Antibody variants against the FAD assembly factor SdhE

An aspartate at the end of a helix, beside a patch of nonpolar side chains, marked the site on SdhE from Rhodospirillales where both chains of an antibody Fv met the target. A structure prediction model supplied every structure and outcome here, and nothing was measured.

Target sequence: MAESLDIRRKRLKLLSHQRGMLETSLLLRAFAERFLPDLNADGLDRYEAVVDALDNDLMDWIVGKTPPPAHIDPGIIEIIKNIRNET

Starting Fv: VH: QVQLVESGPEMRKPGESLKISCKTSGYNLKDFYSAWVRQLPGKGLQWMGIIYAGDGDTRYHPSVQGHVTMSTDSSLTTAYLQWSSLKASDTGIYYCARGLPPGFIIQPYESWGQGTLVTVSS VL: DIQLTQSPDSLAVSLGERATINCKSSQSLLSSSNGRNRLAWYQHKSGQPPKLLFFWASSRASGVSDRFSGSGSGTDFTLTIDNLQAEDVALYYCQHAGARFTNFGQGTKLEIK

This is the structural model for those sequences.
């Protein structure tokens, strides 16, 4: 493990903001601000897989057009859906 | 909306088996931990354990390990708590609750079932 | 394992006054990972399921009146209810809301004086 959890959280927060699509950027920014401090190493692994996804795929999962594939944690997607429904 | 609806009250004798249920809606059991919490007469809330249907991760409080079994149905809409042999000391109210997904440092329980009264007497 | 001791076991407080409930942990609940405390508070009224009041010691759950506040860090935590209302009569529990295992305090019964 070469990266501390604190550094990893900062990197993932930055990556959450730097999306090509406005809606995914707003949703992942909101998730990161609310929940990144609450994730352990396993939780950060699960979130990083979401951050690595293409914007179109991510939106399809969030709107319910397609289910997330096996490597994407459906619990994190559900939390992001809830964030979207709040706004 | 998230709902957890537990099965109705149960009366049993010591040594009998019992399976109580917690039917969920508004979310899928594979996405979140499910917890069981009981309140025995004259006692406070007691955590019994958690189950995550996504990978089968199940953890029991030592006081109930080997005495109860937590499980879910194949459709992932119902969580179960089961005894193979009830004791009189199992009399109490049993709550199911929804936690967070795996990977969170904290696991508070925001959504709860209404509770199942289990009475075990001769 | 972590044990939680609440004080007092019961208290009676006049309407409109302040109720204070303490929770002491046998070990620090402060997470070095994020600097927050793994403590939650619940209200439990007869005939109803428990209701989450606070998590991370001081983060208010949805639908919880601003008359309630949570504070403390490390091993010592406090739930405060200002301007006590009749509807606040309940049992109150602190919880070490750990990911692997959790415990509740023994509970504090709050009554109107």
């Amino acid at each position: 493990m070469a990266e501390s959890l604190d550094i990893r959280r900062k990197r993932l927060k930055l990556l959450s903001h730097q999306r090509g699509m406005l809606e995914t950027s707003l949703l992942l920014r909101a998730f990161a601000e609310r929940f990144l401090p609450d994730l352990n190493a396993d939780g950060l692994d699960r979130y990083e897989a979401v951050v690595d996804a293409l914007d179109n795929d991510l939106m399809d999962w969030i709107v319910g057009k397609t289910p997330p594939p096996a490597h994407i944690d459906p619990g994190i997607i559900e939390i992001i859906k809830n964030i979207r429904n709040e706004t | 909306q998230v709902q957890l609806v537990e099965s109705g009250p149960e009366m049993r004798k010591p040594g009998e088996s019992l399976k109580i249920s917690c039917k969920t809606s508004g979310y899928n059991l594979k996405d979140f931990y499910s917890a069981w919490v009981r309140q025995l007469p004259g006692k406070g809330l007691q955590w019994m354990g958690i189950i995550y249907a996504g990978d089968g991760d199940t953890r029991y409080h030592p006081s109930v390990q080997g005495h109860v079994t937590m499980s879910t149905d194949s459709s992932l809409t119902t969580a179960y708590l089961q005894w193979s042999s009830l004791k009189a000391s199992d009399t109490g109210i049993y709550y199911c609750a929804r936690g967070l997904p795996p990977g969170f440092i904290i696991q508070p329980y925001e959504s709860w079932g209404q509770g199942t009264l289990v009475t075990v007497s001769s | 394992d972590i044990q939680l001791t609440q004080s007092p076991d019961s208290l009676a407080v006049s309407l409109g006054e302040r109720a204070t409930i303490n929770c002491k942990s046998s070990q620090s609940l402060l997470s070095s990972s994020n600097g927050r405390n793994r403590l939650a508070w619940y209200q439990h009224k007869s005939g109803q399921p428990p209701k989450l009041l606070f998590f991370w010691a001081s983060s208010r759950a949805s639908g919880v009146s601003d008359r309630f506040s949570g504070s403390g860090s490390g091993t010592d935590f406090t739930l405060t209810i200002d301007n006590l209302q009749a509807e606040d009569v309940a049992l109150y529990y602190c919880q070490h809301a750990g990911a692997r295992f959790t415990n509740f305090g023994q509970g504090t019964k709050l009554e109107i004086k």

Numbering is sequential along each chain. Binder residues are called heavy or light, and all others are the target's. The aspartate, D38, initially contacted heavy F104 and I105 and light R36 and W56. Each variant was compared with the working design, the best so far.

1. Heavy F104S sharply decreased predicted affinity. In CDR-H3, the phenylalanine had rested against F35, D38, L39 and I79, and with serine the model could not place the antibody reliably. A small polar group probably left this largely hydrophobic patch unfilled.

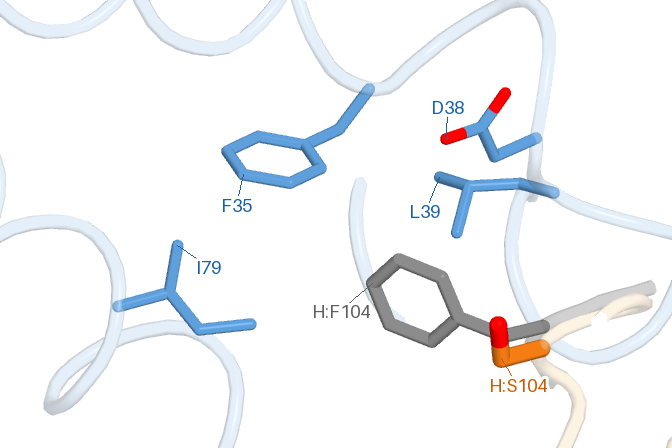
Heavy F104S laid onto the earlier design's pose near F35, D38, L39 and I79, with the old side chain gray, the new one orange and target residues blue. Each close-up shows one of several predicted models, with close polar atoms joined by dashes; the description keeps to bonds found in a majority of the models.

2. Heavy F104Y was also far inferior by the score, with no dependable pose. Tyrosine retained the ring, so the patch may have lacked room or a partner for the added hydroxyl.

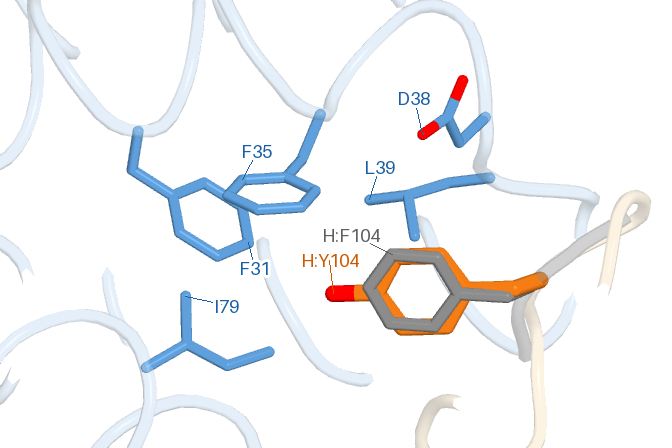
Heavy F104Y with target F31, F35, D38, L39 and I79.

3. Heavy G103D was predicted to diminish binding greatly. This CDR-H3 glycine had formed a main-chain hydrogen bond with N40, and the variant's placement was uncertain. A side chain could have crowded this close approach or altered the loop's shape.

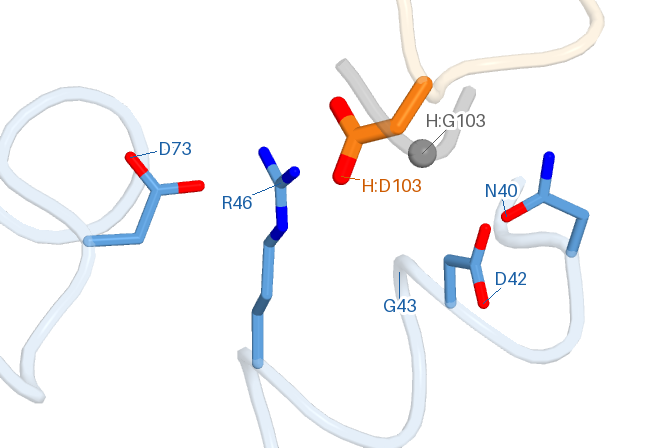
Heavy G103D with target N40, D42, G43, R46 and D73.

4. Heavy G26H/F104W with light N34S was expected to hurt badly, and no trustworthy complex emerged. Heavy G26 had only grazed E78, while light N34 had lain against P37 and hydrogen-bonded to its backbone. Tryptophan may have been too bulky, but the three effects could not be separated.

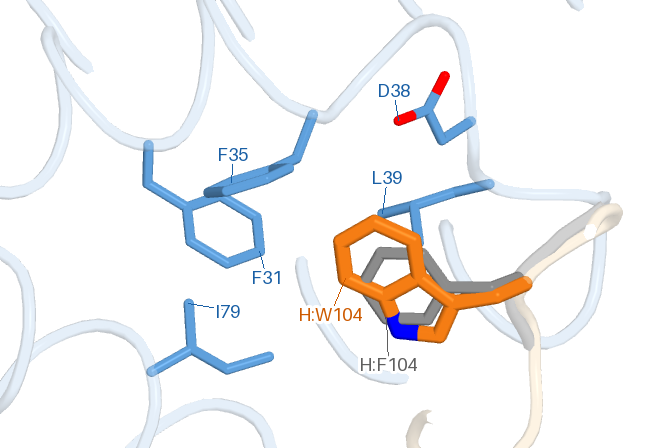
Heavy F104W with target F31, F35, D38, L39 and I79.

5. With heavy D31E/G103S/F104Y, predicted affinity fell steeply and the pose was again unresolved. Glutamate preserved the negative charge that heavy D31 had held near E78, and serine replaced the glycine bonded to N40. F104Y had been very costly alone and could have accounted for the loss.

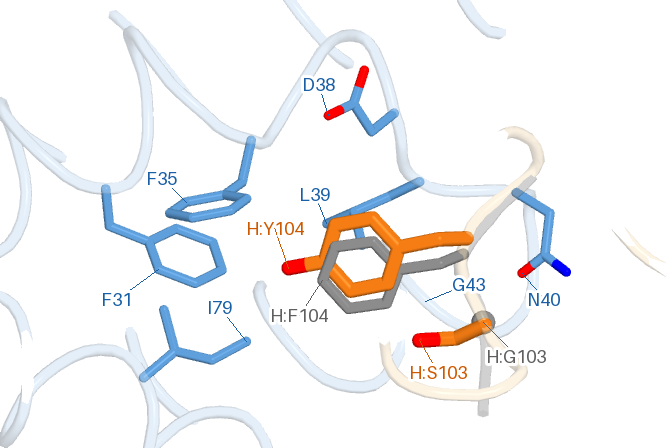
Heavy F104Y/G103S with target F31, F35, D38, L39, N40, G43 and I79.

6. Heavy P101T scored far below the working design, still the starting Fv. The proline had sat against G75 and I79, whereas threonine gave no credible pose. The ring probably provided both nonpolar contact and stiffness in CDR-H3.

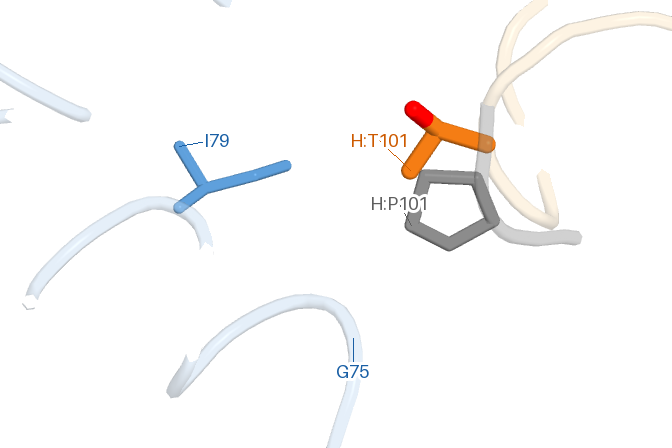
Heavy P101T with target G75 and I79.

7. Heavy N28T increased predicted affinity. The asparagine, in CDR-H1, had made no persistent contact, but threonine hydrogen-bonded to E78 through its own backbone. The branched side chain may have positioned the loop to meet that carboxylate. This variant became the working design.

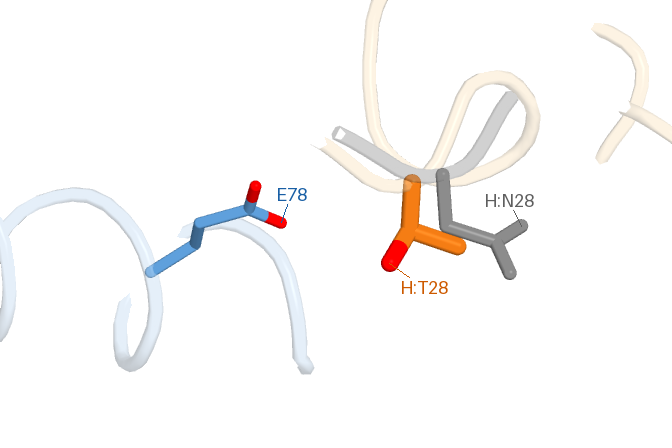
Heavy N28T with target E78.

8. Heavy I105S was predicted to diminish binding severely. Serine kept the main-chain bond to D38 and added a side-chain bond to that residue's backbone, but gave up isoleucine's packing against D38, L39 and N40. Light S33 also lost a hydrogen bond to R9. In this background, the new bond apparently could not repay those losses.

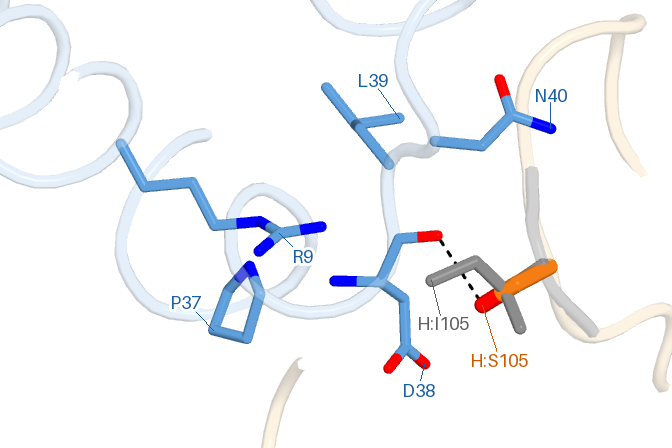
Heavy I105S with target R9, P37, D38, L39 and N40.

9. Heavy P108R was expected to help greatly and was carried forward. Where this CDR-H3 proline had no lasting contact, arginine formed a salt bridge with D38. Its length and positive charge suited the aspartate, and the new ion pair probably drove the gain.

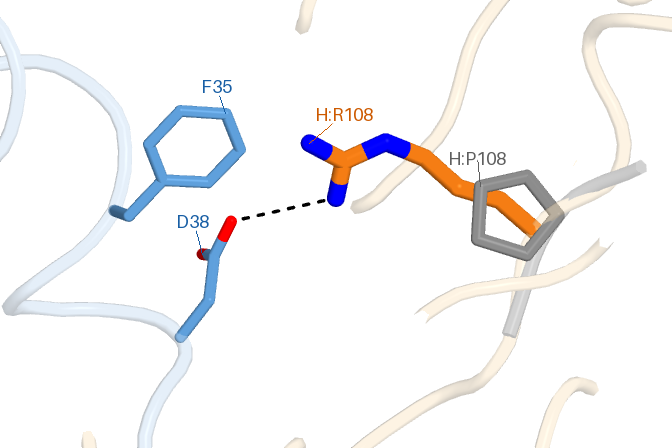
Heavy P108R with target F35 and D38.

10. Light R36M lowered predicted affinity. Methionine preserved this CDR-L1 position's contact with P37, but a neutral side chain could not keep the salt bridge to D38. Positive charge near the aspartate seemed useful even with heavy R108 present.

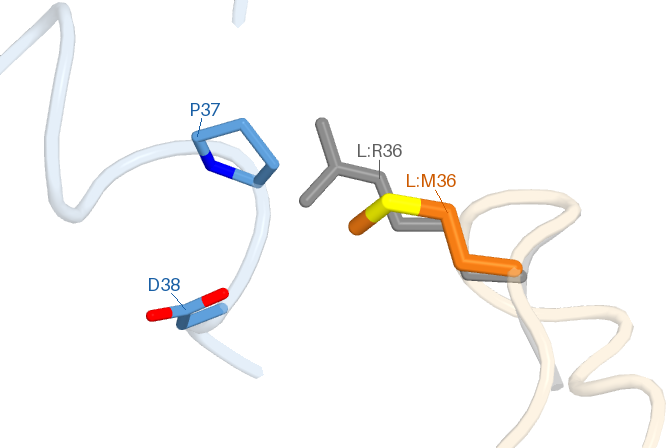
Light R36M with target P37 and D38.

11. Heavy I105S, now alongside heavy R108, left predicted affinity about unchanged and was not adopted. Serine again traded packing for a bond to the D38 backbone, and light R36 lost its salt bridge. Meanwhile heavy F32 reached G75, heavy L100 reached F35, and heavy R98 hydrogen-bonded to N82. Heavy R108 may have anchored the loop enough to make the isoleucine dispensable.

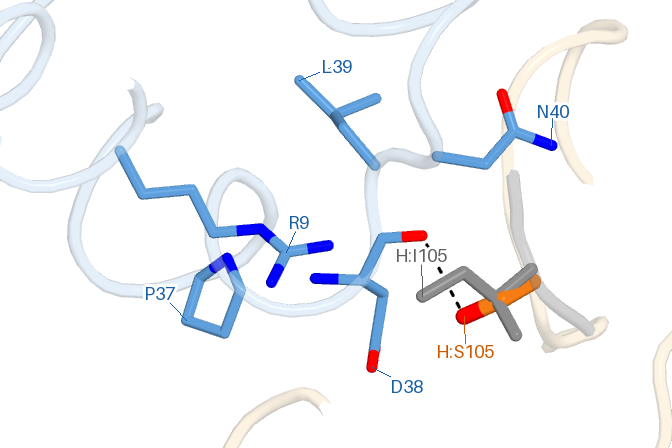
Heavy I105S with target R9, P37, D38, L39 and N40.

12. Heavy D31Y/L100Y/I105S was superior by the score and became the working design. Heavy Y31 kept the contacts with P74 and G75 and lay against E78, removing a like-charge pairing. Heavy Y100 met F35, which leucine had not consistently touched, and heavy S105 held only the main-chain bond to D38.

Heavy F104 exchanged contact with D38 for target F31, the heavy F32 and R98 contacts from variant 11 reappeared, and light R36 again lost its salt bridge. Since I105S alone had been neutral, the tyrosines probably contributed, though neither was tested singly.

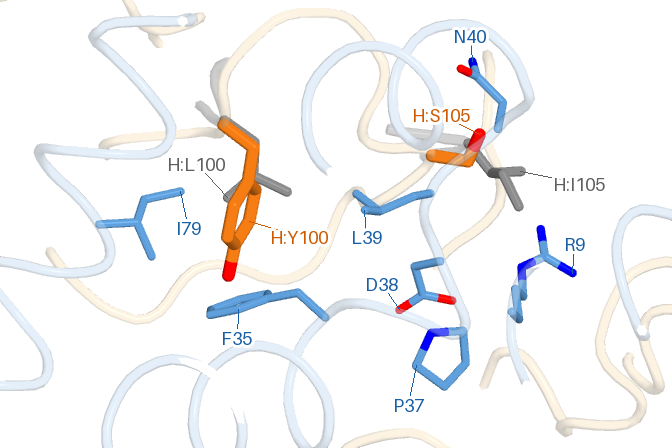
Heavy I105S/L100Y with target R9, F35, P37, D38, L39, N40 and I79.

13. Heavy F104L with light S33A/N34Y produced a large drop in predicted affinity. Leucine still touched F35 and L39 but no longer reached F31, I76 or I79, and heavy I106 left F35. Light A33 retained only the backbone bond to R9. Light Y34 lay against R9, P37 and D38 and bonded to the L39 backbone, replacing asparagine's bonds to P37 and D38. An underfilled patch was plausible, though either light mutation could have shared the blame.

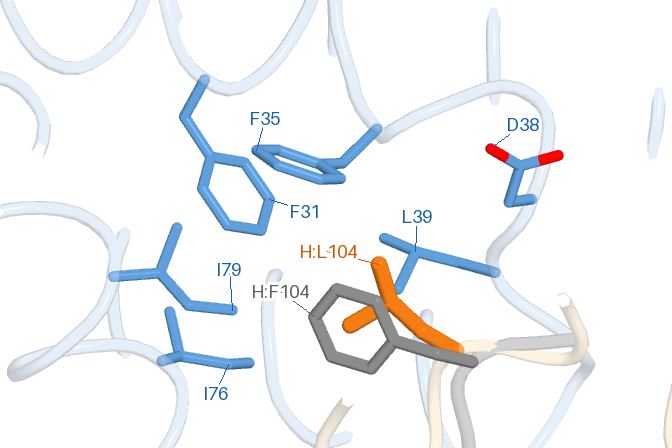
Heavy F104L with target F31, F35, D38, L39, I76 and I79.

14. Heavy Q107N with light A99I/R100D made no appreciable difference to the score and was set aside. These CDR-H3 and CDR-L3 positions had no sustained target contact before or after, which probably explained why even a charge reversal was tolerated.

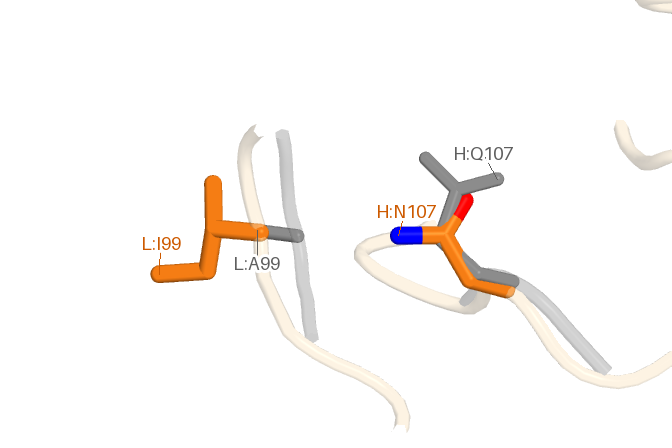
Heavy Q107N and light A99I, with no target residue close enough to be drawn.

15. Predicted affinity held roughly level with heavy Y31L, so tyrosine stayed. Leucine covered the same P74, G75 and E78 surface, although heavy F32 lost touch with G75. An aromatic ring seemed unnecessary there.

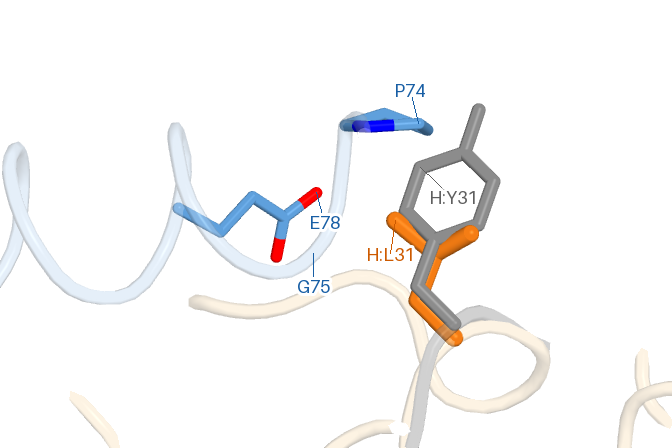
Heavy Y31L with target P74, G75 and E78.

16. Heavy Y100R was expected to hurt binding. Arginine still lay against F35, and heavy S105 gained a bond to the D38 backbone, but heavy F104 lost F31 and I76 while heavy I106 lost F35. Tyrosine may have supported the neighboring hydrophobic contacts better than a flexible, charged chain did.

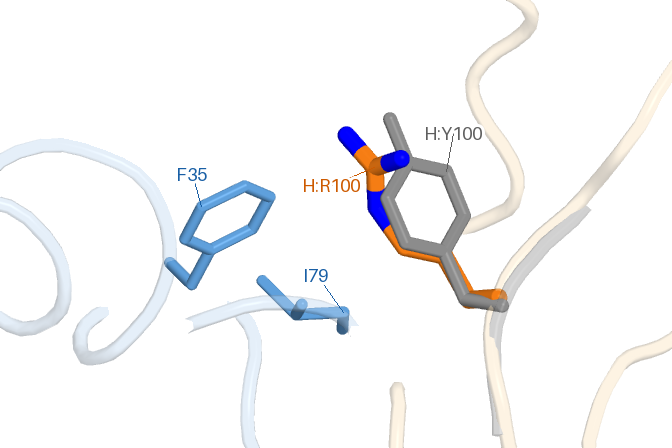
Heavy Y100R with target F35 and I79.

17. Heavy Y31R/P102R/G103N was far inferior by the score. Heavy R31 formed a salt bridge with E78, while heavy R102, like the proline, only brushed the target. Heavy N103 kept the main-chain bond to N40, met D42 and G43, and bonded to D73. Despite these and other gains, heavy F104 lost F31 and I76, and heavy F32 lost G75. Reshaping the loop may have unseated heavy F104, but no single mutation could be blamed.

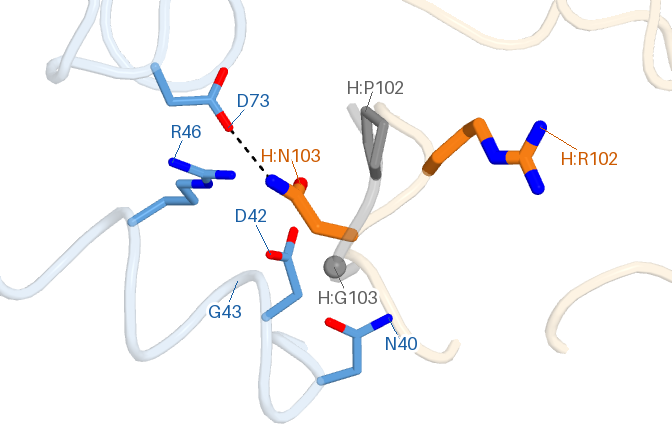
Heavy G103N/P102R with target N40, D42, G43, R46 and D73.

The best design overall was variant 12, carrying heavy N28T/D31Y/L100Y/I105S/P108R and an unchanged light chain. Its predicted affinity was far above the starting Fv's, and its interface was modelled with confidence.

Final Fv: VH: QVQLVESGPEMRKPGESLKISCKTSGYTLKYFYSAWVRQLPGKGLQWMGIIYAGDGDTRYHPSVQGHVTMSTDSSLTTAYLQWSSLKASDTGIYYCARGYPPGFSIQRYESWGQGTLVTVSS VL: DIQLTQSPDSLAVSLGERATINCKSSQSLLSSSNGRNRLAWYQHKSGQPPKLLFFWASSRASGVSDRFSGSGSGTDFTLTIDNLQAEDVALYYCQHAGARFTNFGQGTKLEIK

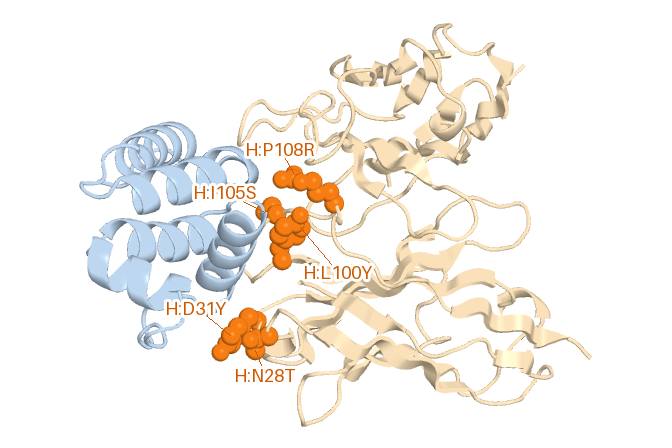
The whole final complex, with the target pale blue, the binder pale orange and side chains that differ from the start as orange spheres.

The predictions favored phenylalanine at heavy 104, against F31, F35, L39, I76 and I79. Every variant that replaced it scored much worse, although only serine and tyrosine were tested alone. Around it, they favored proline at heavy 101, glycine at heavy 103 and tyrosine over arginine at heavy 100.

At D38 they favored positive charge, with the arginine at heavy 108 supplying the final salt bridge and arginine outscoring methionine at light 36. The main chain of heavy 103 and 105 paired with N40 and D38, and light S33, N34 and W56 added hydrogen bonds to R9, P37 and D38. Near E78, the preference was for threonine at heavy 28 and, less certainly, a sizable uncharged residue at heavy 31.

The changes to avoid, by these predictions, were adding a side chain at heavy 103, shrinking heavy 105 without heavy R108 in place, and gaining polar contacts at the expense of the hydrophobic packing around heavy F104.